# Side chains at a shared strand: designing a minibinder for TeaD

Let's begin with a tyrosine, the only aromatic residue at our binding site. It sits near the start of the target's chain, beside the strand that ends it. The target is TeaD, a TRAP-T-associated universal stress protein from Eubacteriales.

Here is its sequence: MYKKALIALDGSAPSFRAVEAAIKMTGSIGEISLIYVVNLPHVNAPADGQIMDFFPPQYYKELTKTAQEVLDKAEQMLAPYHKTTKIIESGPPAETILHIAEKDHYDLIIMGSRGLNSIQKLFLGSVSNKVLSLAQPAVLLVK

And here is our starting minibinder, 80 residues long: SLEELKRKLFPVLRKMARGEPLDEEDFRVIAEAETYGRLVYFLDPDAGRAILKIKKENGDRVIFEYDPDTDSLSMEEYPQ

The two are predicted to dock like this:
């Protein structure tokens, strides 16, 4: 019954377990997108190239390679079950996930989580915690 | 009522905790749960546990937890 799900990946084991949970739900999800947010601080740069001045080009290349490898792995896991769209974005992770989910009308966000014992009191990562507090769609957290 | 919803959610959350596929009736129960508020799911597949939290518009929360040791669903309500 979910029309469009967004799976957020960071390369951690819980993020891949989020992919596994989505596999079990593939008959119940219309479209699946995979997002990796490259965690770069958003710098207030007035002109092109100034972002490059704050971060060496090798650093960007390495981050993008990691993102592509994580997304490719997740896509391969889902390929027998579901066609997926891969998304690489840069910026603060929680804000970026929330923006994409709103902009492109996702009705489910799927993420990895470190703990199940207390949704209310726990060491959720800062990303998961902010997504939970601000998200409009349903959220699935997988340990 | 929330007690009636709890009875319907029990097999749904048990399936989710066990990694079993959900069917069309399970999604009708999920849609009923959505009438109470926004849904947040927690899954721990290795432990066979599942939690569903419903966040009501007024900030109140209802938490359903599947316990694999007792094969049961508990429900707790929390004010904002």
């Amino acid at each position: 019954m979910y029309k469009k799900a967004l799976i957020a990946l960071d390369g951690s084991a819980p993020s891949f377990r989020a992919v596994e949970a989505a596999i079990k739900m593939t008959g119940s999800i219309g479209e699946i997108s995979l997002i990796y947010v490259v965690n770069l601080p958003h710098v207030n740069a007035p002109a092109d190239g100034q972002i490059m001045d704050f971060f060496p080009p090798q650093y960007y290349k390495e981050l993008t390679k990691t993102a592509q490898e994580v997304l490719d792995k997740a896509e391969q896991m889902l390929a027998p079950y579901h066609k997926t769209t891969k998304i690489i974005e840069s910026g603060p992770p929680a804000e970026t996930i929330l923006h994409i989910a709103e902009k492109d009308h996702y009705d489910l966000i799927i993420m990895g989580s470190r703990g199940l014992n207390s949704i209310q009191k726990l060491f959720l990562g800062s990303v998961s915690n902010k997504v939970l507090s601000l998200a409009q769609p349903a959220v699935l957290l997988v340990k | 009522s929330l007690e009636e919803l709890k009875r319907k959610l029990f097999p749904v959350l048990r399936k989710m905790a066990r990694g079993e596929p959900l069917d069309e009736e399970d999604f009708r129960v999920i849609a009923e749960a959505e009438t109470y508020g926004r849904l947040v799911y927690f899954l721990d597949p290795d432990a066979g546990r599942a939690i569903l939290k419903i966040k009501k518009e007024n900030g109140d929360r209802v938490i359903f937890e599947y316990d694999p040791d007792t094969d049961s669903l508990s429900m707790e309500e929390y004010p904002q």

Every structure and binding outcome here is computed, not measured.

The binder's first strand pairs with target Val139, Leu141 and Lys143 through backbone hydrogen bonds. Its second helix lies near our tyrosine, target Tyr2, while its sheet meets the target loop carrying Leu116 and Ile119. Each trial makes substitutions in the best binder so far, which we call the reference.

## Pro21→Arg and Val40→Ser

Binder Pro21, in a loop, grazes target Lys24, and first-strand Val40 rests on target Leu132. With both substitutions in place, the binder is predicted to bind far worse. It no longer finds a reliable pose. Serine may be too small and polar for a leucine partner, but the proline could matter too.

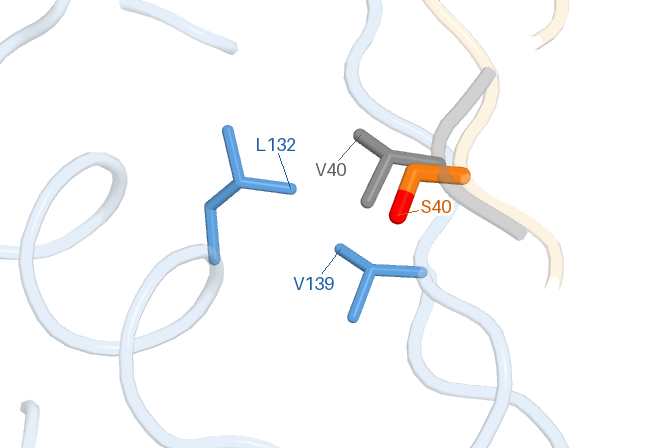
Val40→Ser near target Leu132 and Val139, with the old side chain gray, the new one orange and target residues blue. Only one of the repeated predictions is pictured each time, with dashes for its possible hydrogen bonds; the text follows the consensus of the predictions, so the two can differ.

## Leu43→Phe

Binder Leu43 lies against target Leu140 and pairs its backbone with target Leu141 and Lys143. In our computation, phenylalanine here weakens binding greatly. No convincing complex forms, perhaps because the ring is too bulky for the strands to meet comfortably.

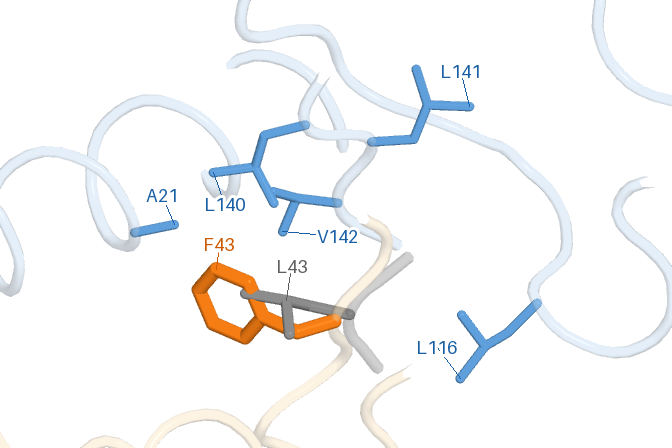
Leu43→Phe, laid onto the earlier design's pose, near target Leu140, Leu141 and Val142.

## Phe42→Val and Arg49→Phe

Binder Phe42, in the first strand, touches target Leu116, Ile119 and Leu141, and second-strand Arg49 also meets that Leu116. Modelled against the target, this variant loses affinity. Valine reaches only target Leu141, and the new phenylalanine finds no lasting partner. Poorer coverage of the hydrophobic loop is the likely cost.

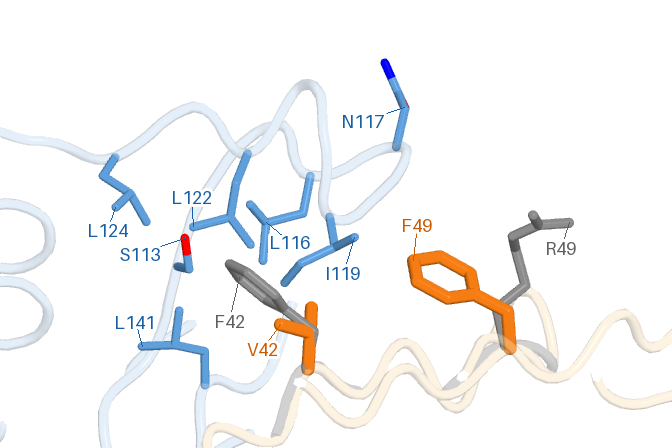
Phe42→Val and Arg49→Phe near target Leu116, Ile119 and Leu141.

## Phe27→Tyr and Phe64→Tyr

Binder Phe27, on the second helix, leans on target Met1 and Ser28, while third-strand Phe64 has no regular target partner. For this variant, the predicted interface binds better, and it becomes our reference. Binder Tyr27 adds contact with target Tyr2, although binder Ile51 lets go of target Leu116. Since binder Tyr64 stays unengaged, position 27 is the likelier contributor, but the pair cannot establish that.

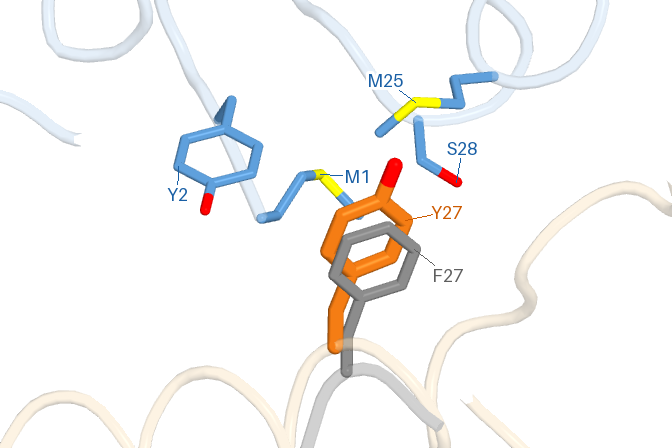
Phe27→Tyr among target Met1, Tyr2, Met25 and Ser28.

## Phe42→Leu and Tyr78→Thr

In this reference, binder Phe42 touches target Leu116 and Lys143, and fourth-strand Tyr78 touches target Gln120. With these substitutions, the binder is expected to bind worse. Leucine shifts to target Leu122 and Leu141, threonine makes no lasting contact, and binder Tyr27 loses target Tyr2. Both smaller side chains may lack reach.

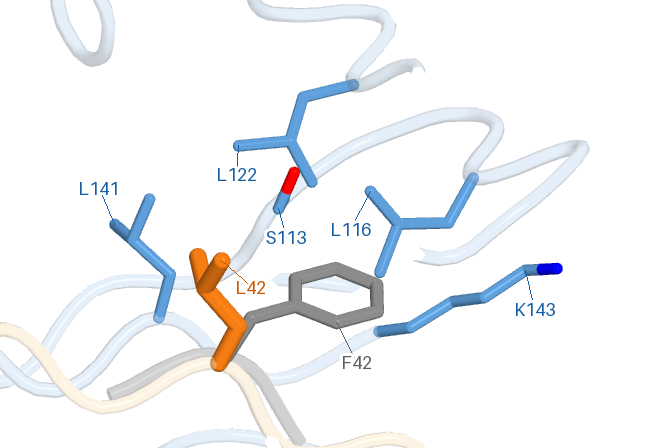
Phe42→Leu near target Leu116, Leu122, Leu141 and Lys143.

## Glu34→Leu and Tyr78→Thr

Binder Glu34, on the second helix, just brushes target Tyr2, while binder Tyr78 rests on target Gln120. The pair is predicted to weaken binding severely. The binder's placement becomes uncertain. The previous variant held a pose with the same threonine, so we may suspect the lost glutamate, though it is not tested alone.

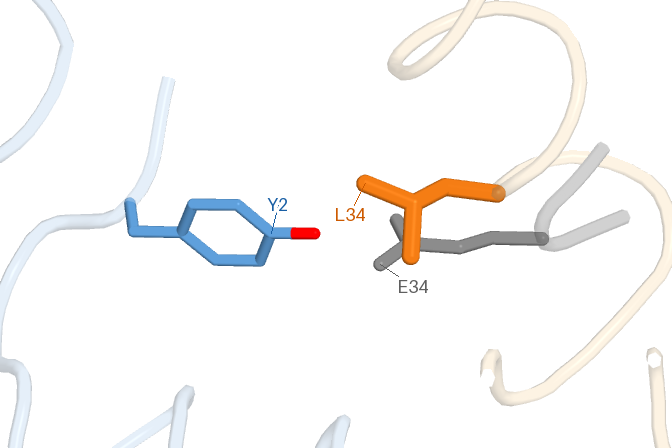
Glu34→Leu beside target Tyr2.

## Tyr41→Trp

Binder Tyr41, midway along the paired strand, covers target Leu140 and hydrogen-bonds to target Tyr2. This variant shows a large loss in computed affinity. Tryptophan keeps the strand pairing and the leucine contact but drops the bond to target Tyr2, which binder Glu34 takes up. Binder Tyr27 also loses target Met1 and Tyr2, suggesting that the larger ring unsettles this whole corner.

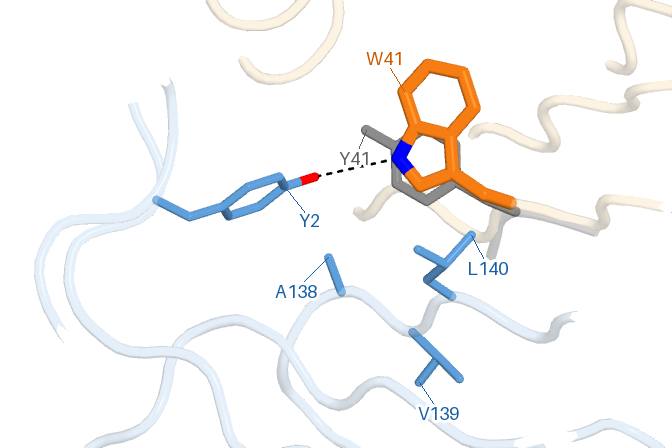
Tyr41→Trp near target Tyr2, Val139 and Leu140.

## Ala50→Ile

Binder Ala50, in the second strand, has no persistent contact with the target. With isoleucine in place, the binder is predicted to bind about the same, and we keep the reference. Isoleucine finds no target partner either, which probably explains the indifference.

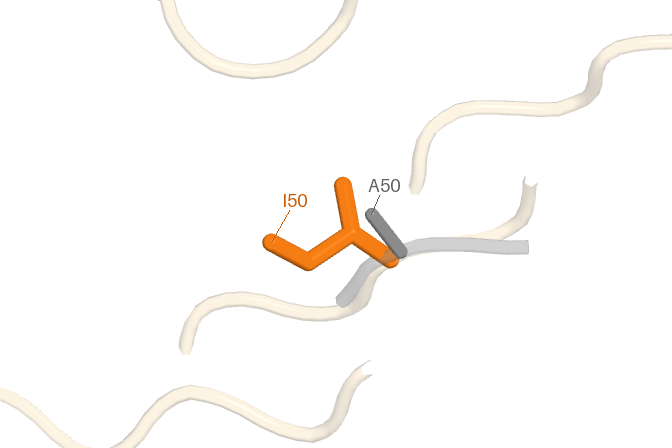
Ala50→Ile, with no target residue close enough to draw.

## Glu65→Tyr

Binder Glu65, in the third strand, likewise lacks a regular target partner. Our computation predicts that tyrosine weakens binding sharply. No dependable pose emerges, and the reference's contacts do not explain why.

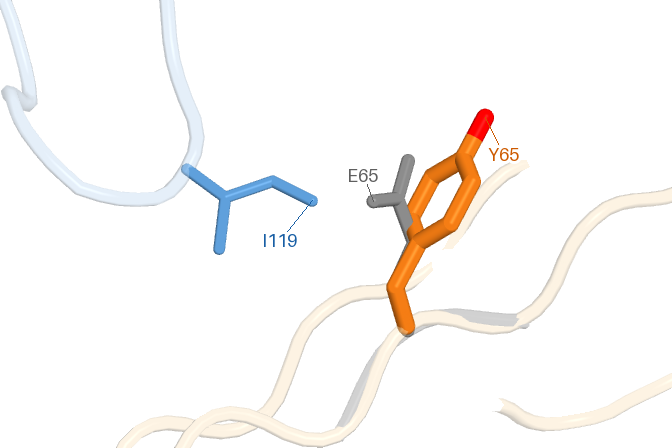
Glu65→Tyr, laid onto the earlier design's pose, near target Ile119.

## Tyr27→Leu and Leu43→Ile

Binder Tyr27 touches target Met1, Tyr2 and Ser28, and binder Leu43 sits against target Leu140. Modelled against the target, the variant suffers a large loss in affinity. It has no well-defined position on TeaD. Removing the ring, branching the strand residue closer to its backbone, or both could spoil the fit.

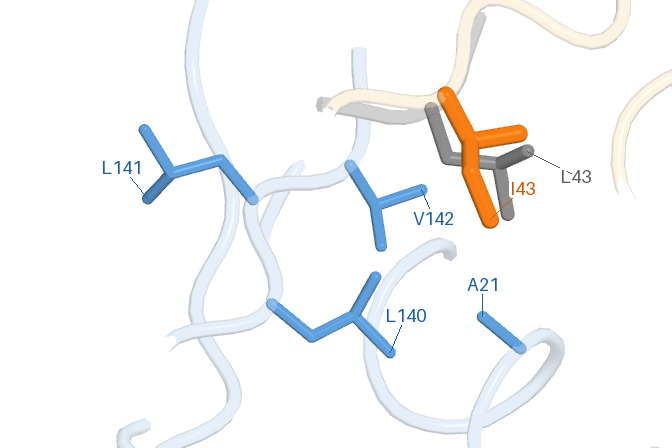
Leu43→Ile near target Ala21, Leu140 and Val142.

## Tyr27→His

Again we replace binder Tyr27, the neighbor of target Met1, Tyr2 and Ser28. For this variant, the modelled interface binds far better, and we carry it forward as the reference. Histidine still touches target Met1 and Ser28, and now hydrogen-bonds to that serine. Meanwhile, binder Tyr41 takes over the packing against target Tyr2. A compact polar ring seems to suit this spot, offering a flat face to the methionine and a nitrogen to the serine.

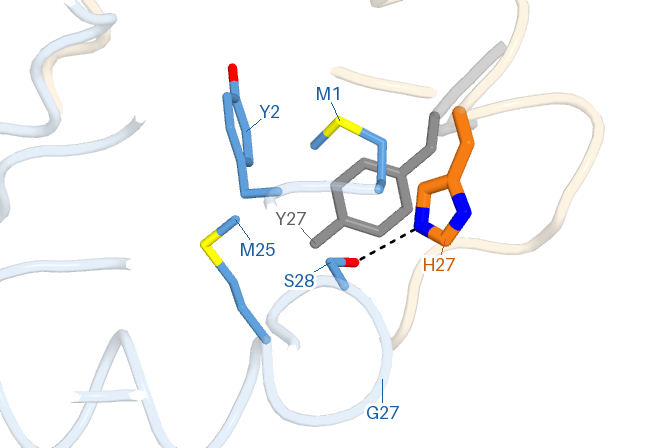
Tyr27→His among target Met1, Tyr2, Gly27 and Ser28.

## Leu39→Val and Tyr78→Leu

Binder Leu39 pairs its backbone with target Val139, and binder Tyr78 meets target Gln120. With both substitutions, the binder is expected to bind worse. Valine preserves the pairing, but the new leucine misses the glutamine. That lost contact is a plausible cause, though valine may contribute.

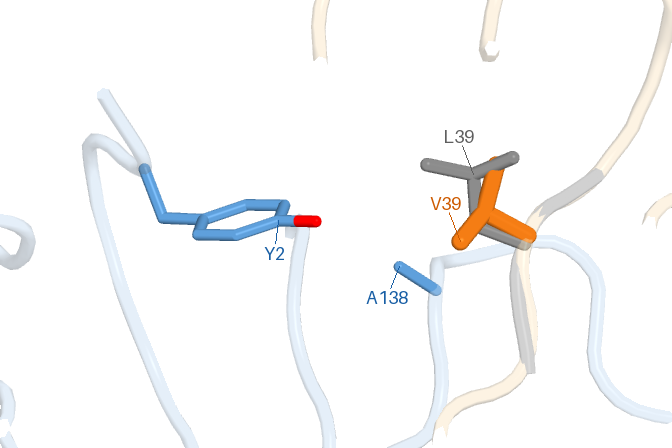
Leu39→Val near target Tyr2 and Ala138.

## Phe42→Met and Pro45→Ser

Binder Phe42 now nestles among target Leu116, Leu122, Leu132 and Leu141, and Pro45, in the following binder loop, rests on target Val142. These substitutions are predicted to weaken binding greatly. Methionine touches only target Leu116 and Ile119, while serine merely skims target Lys24 and Lys143. The sheet gains contacts with target Ile119 and Gln120, but binder Met16 leaves target Met25. Apparently those gains cannot replace the snug fit of the two rings.

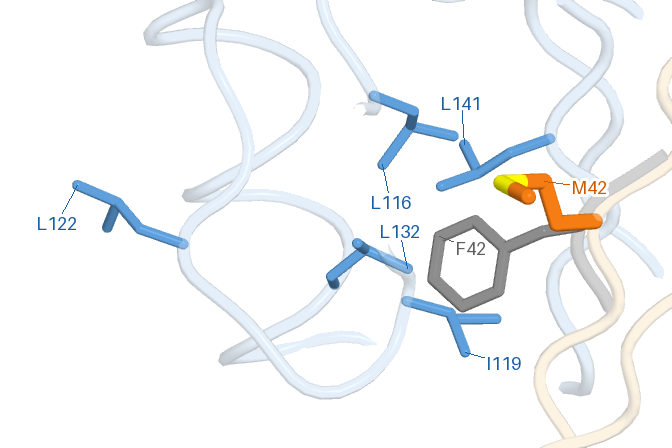
Phe42→Met among target Leu116, Ile119, Leu122, Leu132 and Leu141.

## Leu22→Asn

Binder Leu22, in a loop, scarcely reaches target Ser28. This variant gives a loss in predicted affinity. Asparagine touches the serine just as lightly, yet binder Met16 loses target Met25. Perhaps the leucine helps position the first helix, where Met16 sits.

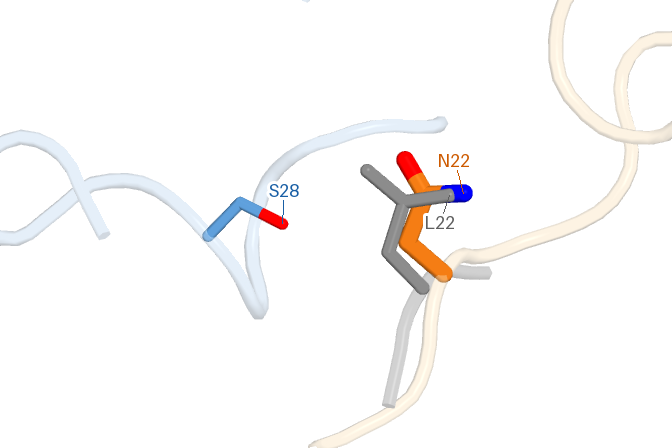
Leu22→Asn beside target Ser28.

## Leu39→Glu and Tyr78→Phe

We return to binder Leu39, paired with target Val139, and binder Tyr78, against target Gln120. Here the computed interface binds far worse. Glutamate keeps the pairing and hydrogen-bonds to target Tyr2, while binder Tyr41 loses its hold on that residue. Binder His27 moves from target Met1 to Gly27, binder Glu34 picks up that methionine, and phenylalanine only grazes the glutamine. Notice that a new hydrogen bond may displace a better arrangement, although either substitution could be responsible.

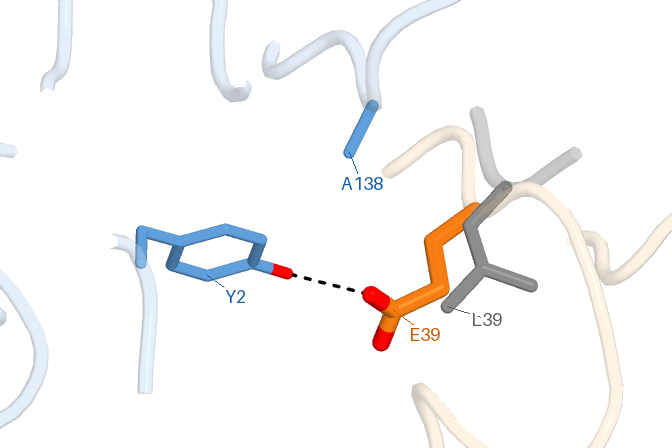
Leu39→Glu near target Tyr2 and Ala138.

## Glu34→Lys and Leu43→Phe

Binder Glu34 brushes target Tyr2, and binder Leu43 lies on target Leu140. With this pair in place, the binder is predicted to bind far worse. Lysine settles against the tyrosine and phenylalanine keeps leucine's partners, so the contacts offer no explanation. Leu43→Phe was damaging alone, which makes it a suspect, but the charge reversal may also count.

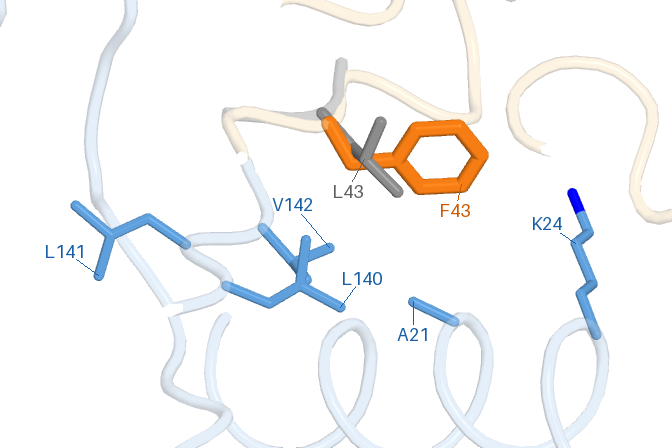
Leu43→Phe near target Ala21, Lys24, Leu140 and Val142.

## Ile63→Phe

Binder Ile63, in the third strand, presses against target Ile119. In our computation, phenylalanine weakens binding markedly. The ring finds no stable target contact, and binder Met16 loses target Met25. Both side chains are hydrophobic, so shape is probably the issue.

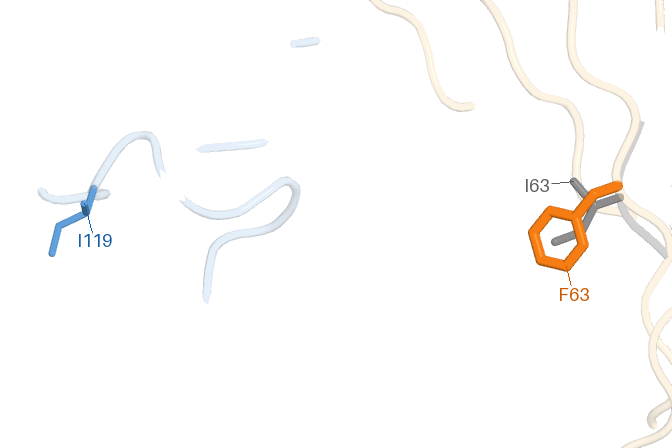
Ile63→Phe beside target Ile119.

## Leu39→Thr and Leu43→Trp

These binder leucines bracket the strand pairing, the first bonding to target Val139 and the second to target Leu141 and Lys143. Modelled against the target, the variant shows a steep loss in affinity. No trustworthy pose remains. Crowding by tryptophan would fit our earlier results at binder position 43, though threonine's share is unknown.

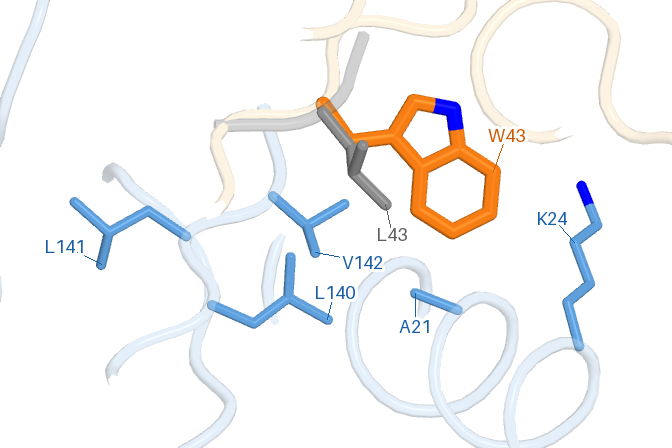
Leu43→Trp near target Ala21, Lys24, Leu140 and Val142.

## Leu22→Tyr

Binder Leu22, as we know, makes only glancing contact with target Ser28. For the tyrosine variant, the predicted interface binds far worse. The local contact stays faint, but binder His27 loses its hydrogen bond, binder Met16 leaves target Met25, and binder Phe42 trades target Leu132 for Lys143. As with asparagine, we can infer that leucine supports the interface indirectly.

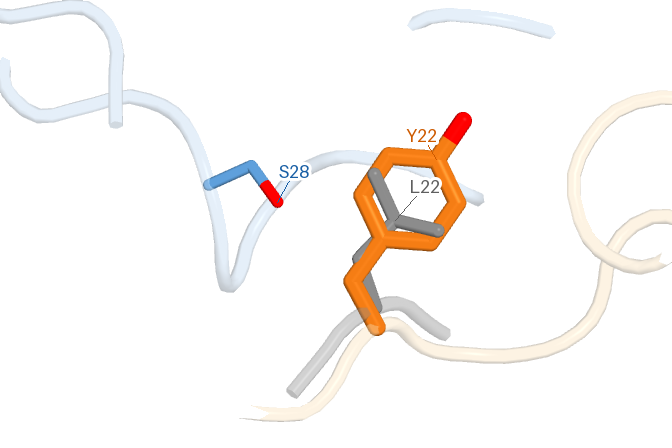
Leu22→Tyr beside target Ser28.

## Phe27→His and Phe64→Tyr: what TeaD asks of a binder

Our best design is the reference from the Tyr27→His trial. It differs from the start by Phe27→His and Phe64→Tyr, and is predicted to bind far better, with a confidently modelled interface.

Here is its sequence: SLEELKRKLFPVLRKMARGEPLDEEDHRVIAEAETYGRLVYFLDPDAGRAILKIKKENGDRVIYEYDPDTDSLSMEEYPQ

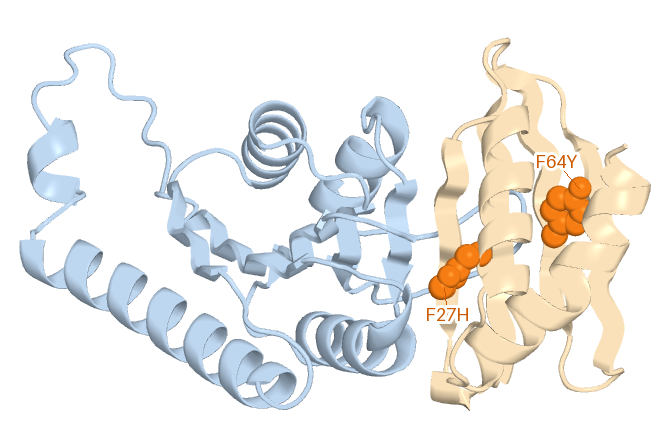
The whole final complex, with the target pale blue, the binder pale orange and the side chains from Phe27→His and Phe64→Tyr as orange spheres.

So what do the predictions favor? First comes a binder strand that pairs with the target's last strand through Leu39, Tyr41 and Leu43. Tyrosine at 41 also bonds to target Tyr2, and leucine at 43 fits against target Leu140. Between them, binder Phe42 spreads across the target's leucine cluster. At the strand's end, binder Asp44 forms a salt bridge with target Lys143, a contact these trials never test.

Second, they favor a small ring that can hydrogen-bond at binder position 27, where histidine meets target Met1 and Ser28. They also favor keeping binder Ile63 against target Ile119, binder Glu65, which now touches it too, and binder Leu22 as a likely support. Binder Tyr78 against target Gln120 looks useful, though it, like binder Leu39 and Phe42, changes only in paired substitutions.

Finally, the predictions argue against larger rings at binder positions 41 and 43, against the aromatic replacements tried at 22, 63 and 65, and, more tentatively, against smaller side chains at 42 or an acid at 39 that competes for target Tyr2.